# Shaping a minibinder against a Bacteroidia mobilization protein

The target, a mobilization protein from Bacteroidia: MNKTKNIILRCSVGEKKIIQQLAKKSGLTLSEYCRRQAIHGEVKAIPALSQHEIEYFRMLKTYSTHFNRISSLVRKKDPALVEDIRQLVSELTRLQQRIV

The starting minibinder: SEEEEADKAEAKRDEEEVARLRGEFEAAYNKALERAGGSEEEAPNFSEDDAVEVAKGLLRFLQAQKEALRGRLRRMLAQ

The two are predicted to dock like this:
Amino acid sequence: MNKTKNIILRCSVGEKKIIQQLAKKSGLTLSEYCRRQAIHGEVKAIPALSQHEIEYFRMLKTYSTHFNRISSLVRKKDPALVEDIRQLVSELTRLQQRIV
Amino acid sequence: SEEEEADKAEAKRDEEEVARLRGEFEAAYNKALERAGGSEEEAPNFSEDDAVEVAKGLLRFLQAQKEALRGRLRRMLAQ
Repeated sequence: MNKTKNIILRCSVGEKKIIQQLAKKSGLTLSEYCRRQAIHGEVKAIPALSQHEIEYFRMLKTYSTHFNRISSLVRKKDPALVEDIRQLVSELTRLQQRIV
Repeated sequence: SEEEEADKAEAKRDEEEVARLRGEFEAAYNKALERAGGSEEEAPNFSEDDAVEVAKGLLRFLQAQKEALRGRLRRMLAQ
């Protein structure tokens, strides 16, 4: 097998230690392990939004269209509810960023 | 595997609860919109009581969505 080209990777110390341990566990040299994983391995994409998550964001866009009216009315009657919703949307945004 | 089937069952339960609460929110919003006499593109005159009911439905739906996303993230990181 004629291997005539190089691929150079930069990684952290911790990443290199993990890759070395995986290669050793597999009975492969570091180079052979990396080559096999690059050719045959799977890079897991960040999962697409579920249908319910897509509909949730669509509904938030619709709600945002009238947000000032609804928010103002709710704030008059139950200002804590408005704040709870705002905090929850912020939390959802952060969670979504970790997934997508 | 047993863990994989348990993960699928958990995800299904989360999706079903989210779908149920989404439906309740949508029903509250559509009722409020009908009573206000407007459309999505027009300026609805929501009552305060209807606005509160819509917001309560939204809160419950978002809470369920948060738990579903937390479960999804946990399952992804455990892979």

Nothing here is measured in a laboratory: all structures and effects on binding are computed predictions.

## The binder's two helices and connecting loop

Problem: What do p.Val18Ile and p.Phe25Tyr, both in helix 1, do to the starting binder?

Solution: The modelled interface improves, and this mutant becomes the baseline. Neither original residue has a steady partner, whereas Ile18 rests against target Tyr56, and Tyr25 meets target Tyr63 and hydrogen-bonds to target His66. The extra carbon and hydroxyl plausibly extend the helix's reach, though their contributions cannot be separated.

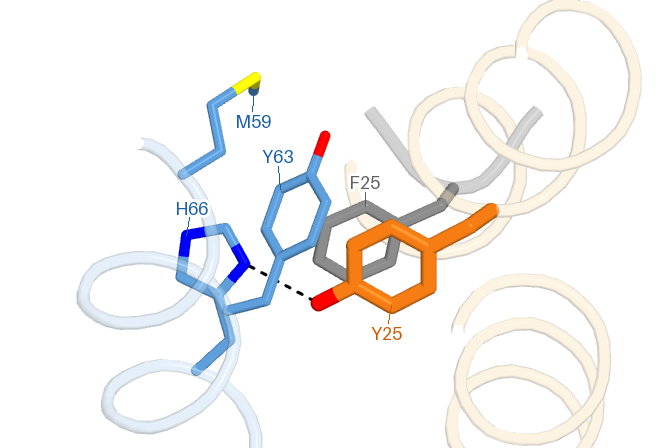
The p.Phe25Tyr site, with the old side chain in gray, the new in orange, and target Met59, Tyr63 and His66 in blue. Only one of the repeated predictions is pictured each time, with dashes for its possible hydrogen bonds; the text goes by what most predictions agree on, which may be fewer bonds.

Problem: How does the baseline respond to p.Leu62Met and p.Arg72Tyr in helix 2?

Solution: The mutant is inferior by the score and is dropped. Met62 keeps leucine's contacts with target Leu88 and Leu92 and adds Val89. Tyr72, however, only grazes target Ser50, giving up arginine's salt bridge to target Glu53 and hydrogen bond to the target's Ala48 backbone. That polar loss probably outweighs the added packing.

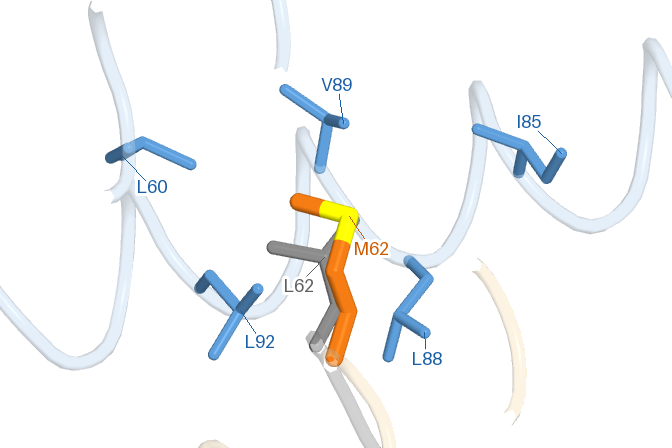
Binder p.Leu62Met among target Leu60, Ile85, Leu88, Val89 and Leu92.

Problem: What follows from p.Pro44Ser in the loop, with p.Gln63Lys and p.Gln65Ile in helix 2?

Solution: The score is about level, so the baseline stays. Ser44, like proline, merely brushes target Arg69 and Leu73. Lys63 still lies against target Leu88, and Ile65 against target Tyr56 and Leu92, suggesting that neither contact needs glutamine's amide.

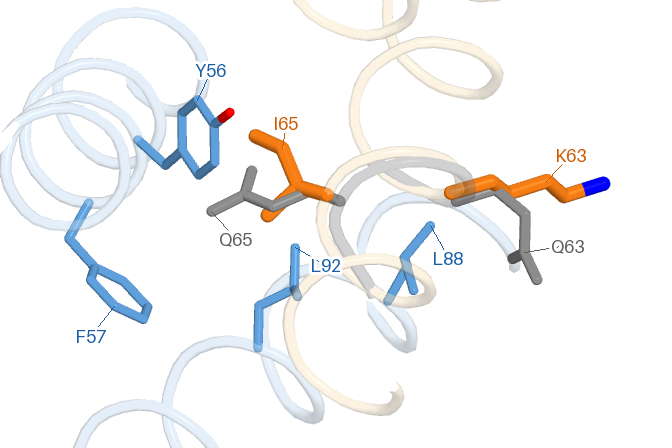
Binder p.Gln65Ile and p.Gln63Lys beside target Tyr56, Phe57, Leu88 and Leu92.

Problem: What happens when the loop takes p.Glu40Lys and p.Phe46Asn?

Solution: The modelled interface deteriorates, and neither substitution is kept. Glu40 pairs with target Arg69 and Phe46 covers target Ile70, but their replacements find no stable partner. Either loss could matter: lysine carries the same charge as arginine, and small, polar asparagine is a poor cover for isoleucine.

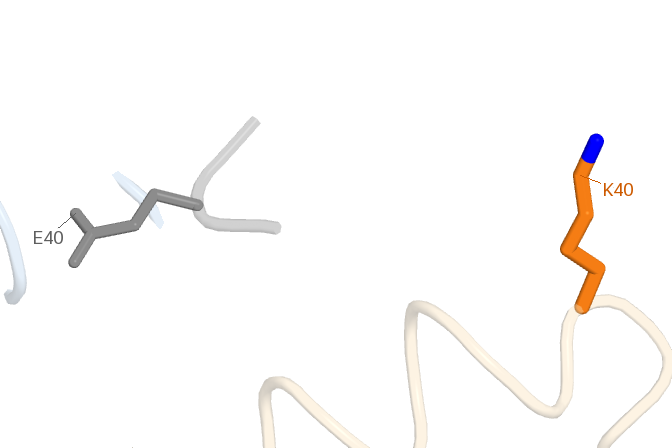
Binder p.Glu40Lys, with the old binder superimposed on the new pose.

Problem: How do p.Arg22Lys in helix 1, p.Arg72Lys in helix 2 and the C-terminal p.Gln79Met fare?

Solution: They leave the score essentially unchanged and are not adopted. Lys22 retains target Tyr56 but loses the packing and hydrogen bond with target Tyr63. Lys72 preserves the links to target Glu53 and the Ala48 backbone, so another positive donor seems adequate there. Met79 gives up only a glancing touch on target Lys44.

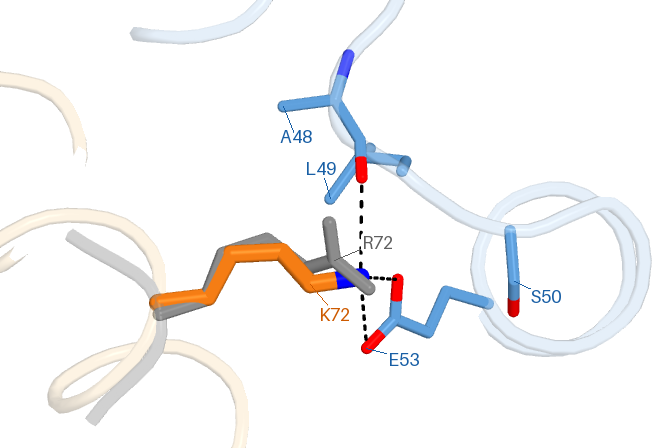
Binder p.Arg72Lys near target Ala48, Leu49, Ser50 and Glu53.

Problem: What if p.Arg72Lys comes instead with p.Glu26Thr in helix 1?

Solution: The mutant roughly ties with the baseline, which remains. Lys72 again bonds to target Ala48 and Glu53. The shorter Thr26 loses glutamate's hydrogen bond and packing with target Tyr63, which appear dispensable in this setting.

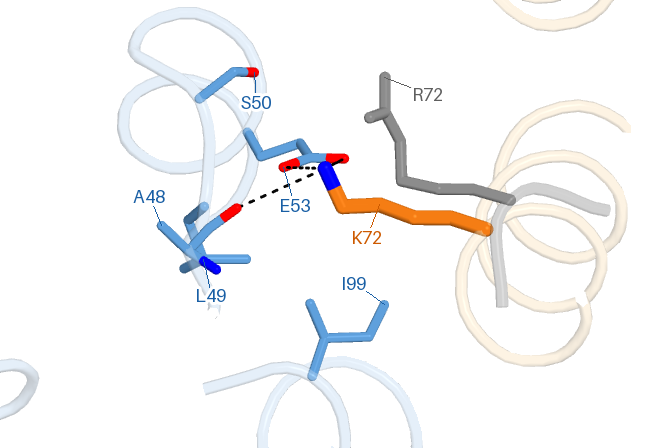
Binder p.Arg72Lys with target Ala48, Leu49, Ser50, Glu53 and Ile99.

## The target's hydrophobic face and its charged rim

Problem: What is the effect of p.Tyr25Phe in helix 1, p.Phe46Met in the loop and p.Ala55Leu in helix 2?

Solution: This combination is inferior by the score and is set aside. Phe25 stays on target Tyr63 but lacks the hydroxyl that bonds to target His66. Met46 still meets target Ile70, with a flexible chain replacing a ring. Leu55 extends alanine's contacts with target Val74 and Leu81 to Phe67, Ile70 and Ile85. Binder Glu48 also loses its salt bridge to target Lys76, and the contacts do not single out a cause.

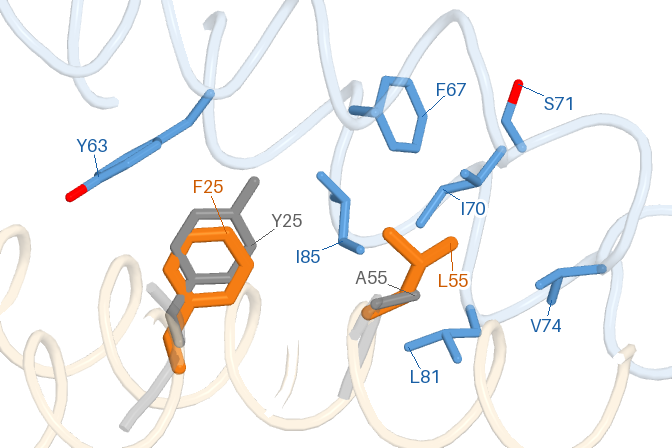
Binder p.Ala55Leu and p.Tyr25Phe with target Tyr63, Phe67, Ile70, Val74, Leu81 and Ile85.

Problem: Where do p.Glu26Gln in helix 1, plus p.Glu48Lys and p.Asp49Ser early in helix 2, leave the design?

Solution: The modelled interface deteriorates sharply, and the mutant is discarded. It has no reliable predicted placement, so its contacts cannot be read. In the baseline, Glu26 bonds to target Tyr63, while Glu48 and Asp49 pair with target Lys76 and Lys77. Removing both acids opposite those lysines, and adding a positive charge, is a plausible cause.

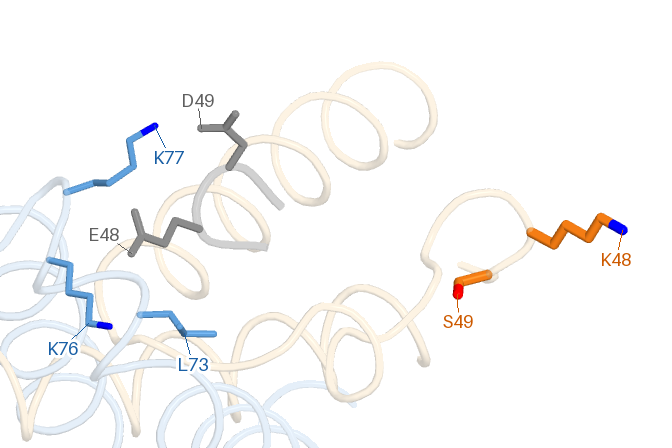
Binder p.Glu48Lys and p.Asp49Ser, superimposed on the baseline pose, near target Leu73, Lys76 and Lys77.

Problem: How does helix 2 take p.Leu59Phe, p.Phe61Leu and p.Arg70Glu?

Solution: The score hardly moves, and the baseline holds. Phe59 meets target Leu81, Asp84, Ile85 and Leu88 just as leucine does, so the ring finds no new partner. The smaller Leu61 keeps target Tyr63 but releases Tyr56. Glu70 touches target Leu95, where arginine has no steady contact.

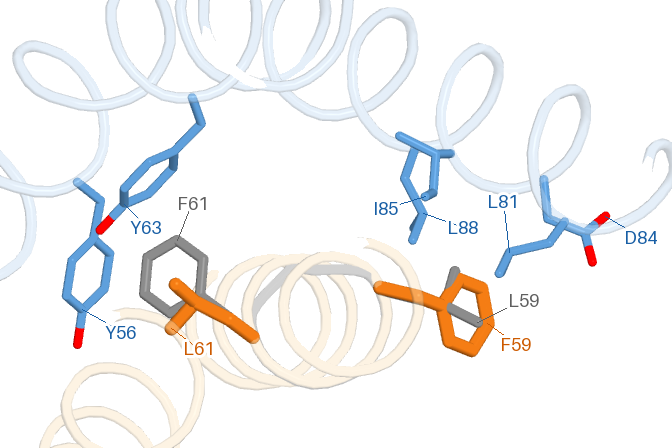
Binder p.Leu59Phe and p.Phe61Leu facing target Tyr56, Tyr63, Leu81, Asp84, Ile85 and Leu88.

Problem: What comes of pairing p.Tyr25Trp in helix 1 with p.Lys66Leu in helix 2?

Solution: By the score, the pair is far inferior and goes no further. Trp25 lies on target Met59 and Thr62 instead of Tyr63 and His66, perhaps because its larger ring does not fit tyrosine's place. Leu66 touches target Glu91 and Leu92 but cannot form lysine's salt bridge to Glu91. Both changes may contribute.

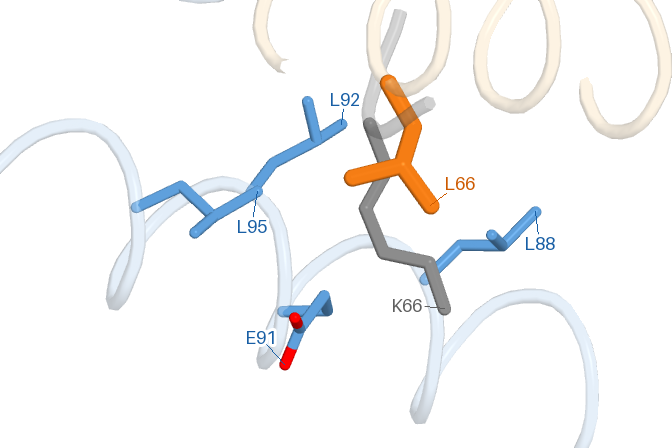
Binder p.Lys66Leu beside target Leu88, Glu91, Leu92 and Leu95.

Problem: What do p.Ala51Gln and p.Leu59Met do in helix 2?

Solution: They make the modelled interface deteriorate greatly and are rejected. Ala51 sits against target Ile70 and Leu73; Gln51 keeps Leu73 and bonds to the target's Val74 backbone, but leaves Ile70. Met59 loses target Leu88, and binder Glu48 parts from target Lys76. Glutamine may crowd a close approach, although these modest shifts do not fully explain so large a decline.

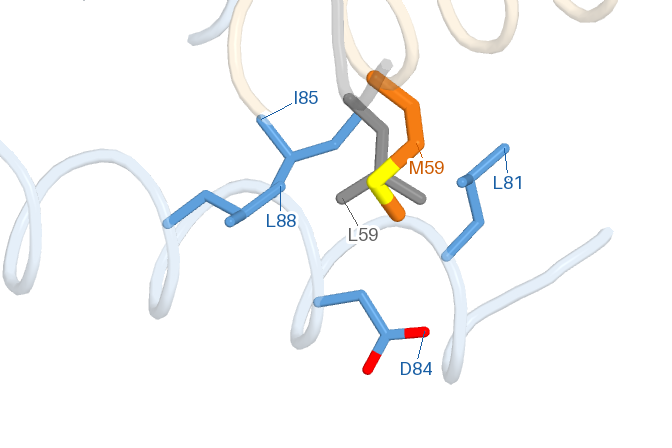
Binder p.Leu59Met against target Leu81, Asp84, Ile85 and Leu88.

## Around target Tyr56 and Tyr63

Problem: How does helix 1 fare with p.Arg22Gln and p.Tyr25Phe?

Solution: The mutant is on a par with the baseline and does not replace it. Gln22 maintains arginine's hydrogen bond and packing with target Tyr63, though it no longer reaches Tyr56. Phe25 keeps target Tyr63 without bonding to His66. That bond therefore seems optional, and the earlier gain cannot simply be credited to the hydroxyl of binder Tyr25.

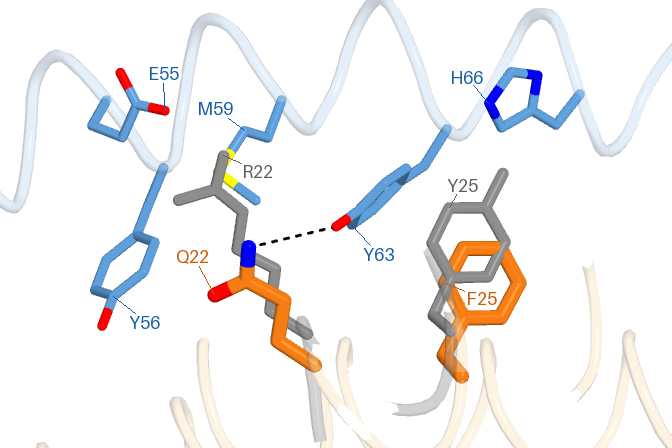
Binder p.Arg22Gln and p.Tyr25Phe with target Glu55, Tyr56, Met59, Tyr63 and His66.

Problem: And if p.Tyr25Phe joins the helix 2 substitutions p.Gln63Lys and p.Gln65Ile?

Solution: There is no appreciable change in score, and none is carried forward. Phe25 lies against target Tyr63 and His66 without the hydrogen bond. Lys63 keeps target Leu88, and Ile65 keeps target Tyr56 and Leu92. Preserved packing may be enough at all these positions.

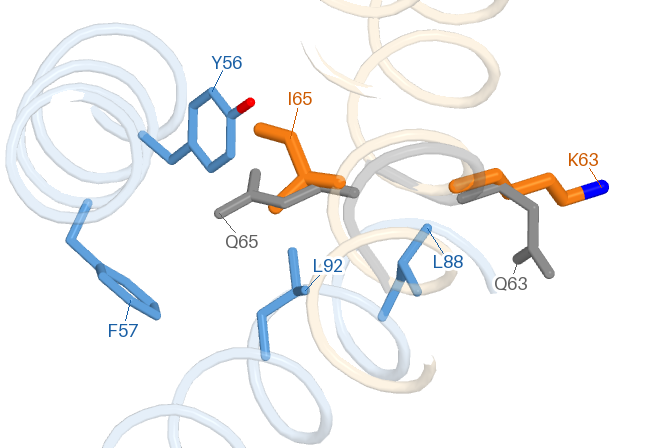
Binder p.Gln65Ile and p.Gln63Lys opposite target Tyr56, Phe57, Leu88 and Leu92.

## Along binder helix 2 and its neighbours

Problem: What results from p.Ala51Lys, p.Leu58Phe and p.Arg72Trp, spread along helix 2?

Solution: The mutant is greatly inferior by the score, leaving the baseline in place. No trustworthy complex is predicted, so only the old contacts offer clues. Ala51 lies against target Ile70 and Leu73, and Leu58 among target Tyr63, Phe67 and Ile85; added bulk might obstruct either site. Tryptophan also lacks the charge that pairs Arg72 with target Glu53.

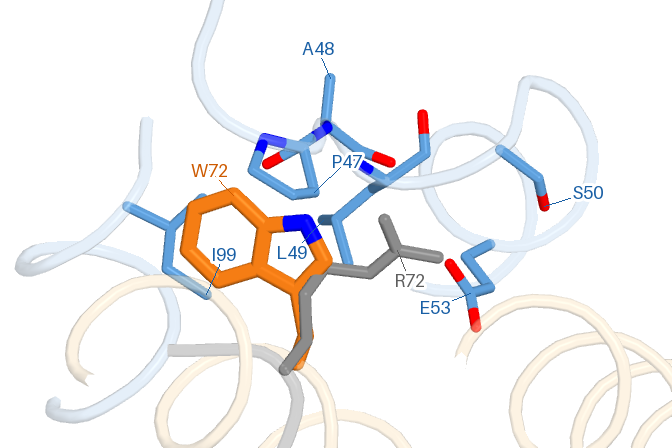
Binder p.Arg72Trp with target Pro47, Ala48, Leu49, Ser50, Glu53 and Ile99.

Problem: How do p.Ala55Leu, p.Phe61Leu and p.Gln65Ile behave together in helix 2?

Solution: With these substitutions the modelled interface improves, giving a new baseline. Leu55 reaches beyond target Val74 and Leu81 to Phe67, Ile70 and Ile85, a hydrophobic patch suited to leucine. Leu61 keeps target Tyr63 and leaves Tyr56, while Ile65 keeps target Tyr56 and trades Leu92 for Met59. Filling the patch is an attractive explanation, but each substitution also occurs in a level or inferior mutant, so the benefit seems to depend on the combination.

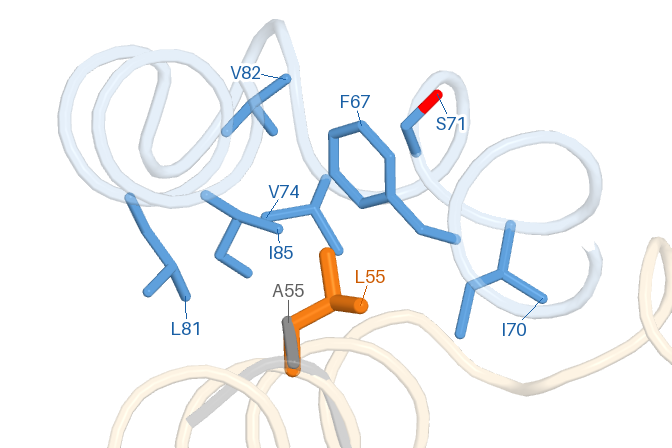
Binder p.Ala55Leu among target Phe67, Ile70, Val74, Leu81 and Ile85.

Problem: What do p.Ala51Val and p.Arg72Tyr, toward opposite ends of helix 2, do to this baseline?

Solution: The result is inferior by the score, and both are dropped. Val51 meets target Ile70 and Val74 in place of Leu73. Tyr72 rests on target Leu49, Glu53 and Ile99, but forfeits the salt bridge to Glu53 and the backbone bond to target Ala48. Aromatic packing apparently cannot replace those polar links, though valine's bulk may also count.

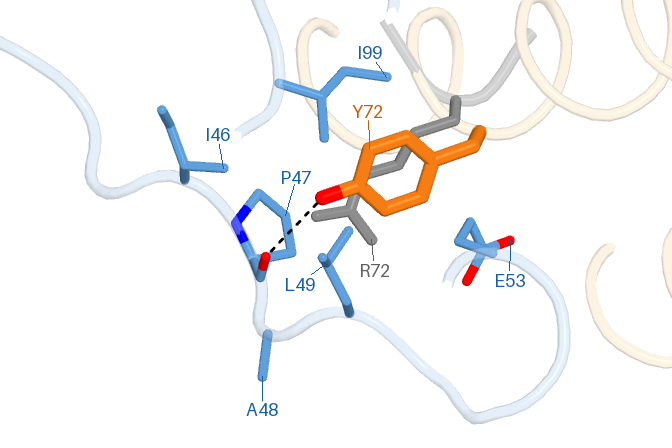
Binder p.Arg72Tyr near target Ile46, Pro47, Ala48, Leu49, Glu53 and Ile99.

Problem: What about p.Tyr29Asn in helix 1, p.Lys66Asp in helix 2 and p.Gln79Ile at the C terminus?

Solution: Here the modelled interface deteriorates, so the baseline stands. Asn29 loses tyrosine's contact with target His66. Asp66 still touches target Leu88 and Leu92, but its negative charge cannot pair with target Glu91. Binder Glu40 also loses its bridge to target Arg69. Position 79 has no steady partner before or after, making it the least likely cause.

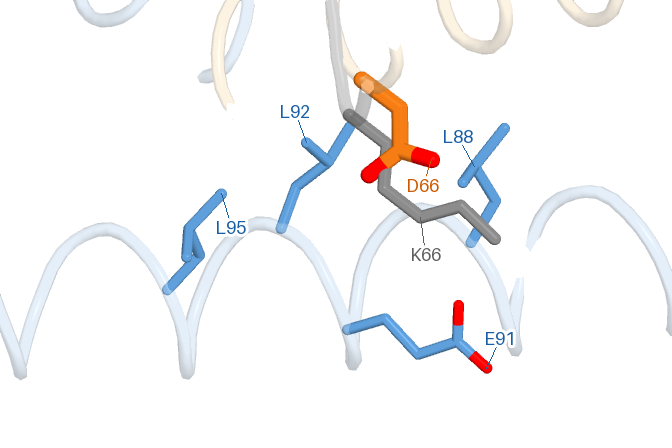
Binder p.Lys66Asp facing target Leu88, Glu91, Leu92 and Leu95.

Problem: How does the design respond to p.Asp49His and p.Leu62Phe in helix 2?

Solution: It stays about even by the score, and the baseline is retained. His49 loses the salt bridge to target Lys77, while Phe62 adds target Leu60, Tyr63 and Val89 to the existing Leu88 and Leu92 contacts. Broader packing may offset the lost charge pair, or both effects may be small.

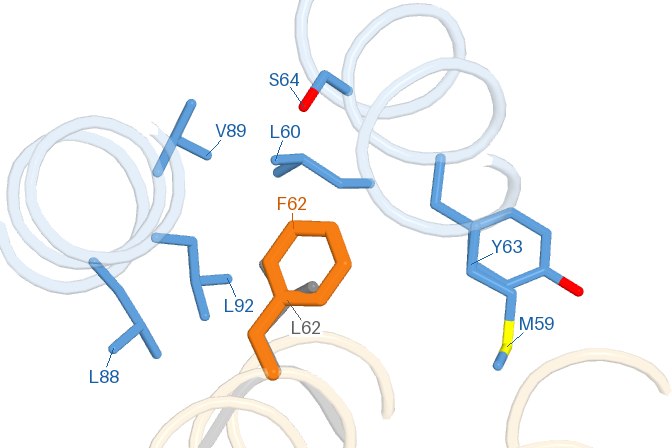
Binder p.Leu62Phe among target Leu60, Tyr63, Leu88, Val89 and Leu92.

## The whole interface

The best design carries p.Val18Ile, p.Phe25Tyr, p.Ala55Leu, p.Phe61Leu and p.Gln65Ile. It is far superior to the start by the score, and its interface is predicted with confidence.

Its sequence: SEEEEADKAEAKRDEEEIARLRGEYEAAYNKALERAGGSEEEAPNFSEDDAVEVLKGLLRLLQAIKEALRGRLRRMLAQ

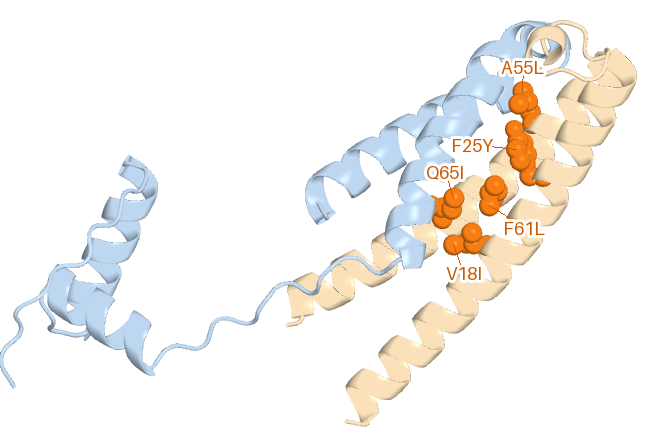
The final complex, with the target in pale blue, the binder in pale orange, and side chains that differ from the start as orange spheres.

The predictions favor a hydrophobic stripe along binder helix 2. Leu55, Leu58, Leu59 and Leu62 cover the target face running from Tyr63, Phe67 and Ile70 to Leu81, Ile85, Leu88 and Leu92. Binder Leu61 and Ile65, with Ile18 and Tyr25 from helix 1, cover target Tyr56 and Tyr63. Phenylalanine appears tolerated at binder positions 25, 59 and 62.

Around that stripe, they favor complementary charges: arginine or lysine at binder position 72 for target Glu53 and the Ala48 backbone, binder Lys66 for target Glu91, and acidic residues facing target Arg69, Lys76 and Lys77, although binder Asp49 can be replaced in at least one setting.

They argue against aromatics at binder position 72, residues larger than alanine at 51, tryptophan at 25, lysine at 40 or 48, and loss of the charge at 66 or the rings at 29 and 46. Each of these warnings is an inference from mutants carrying several substitutions.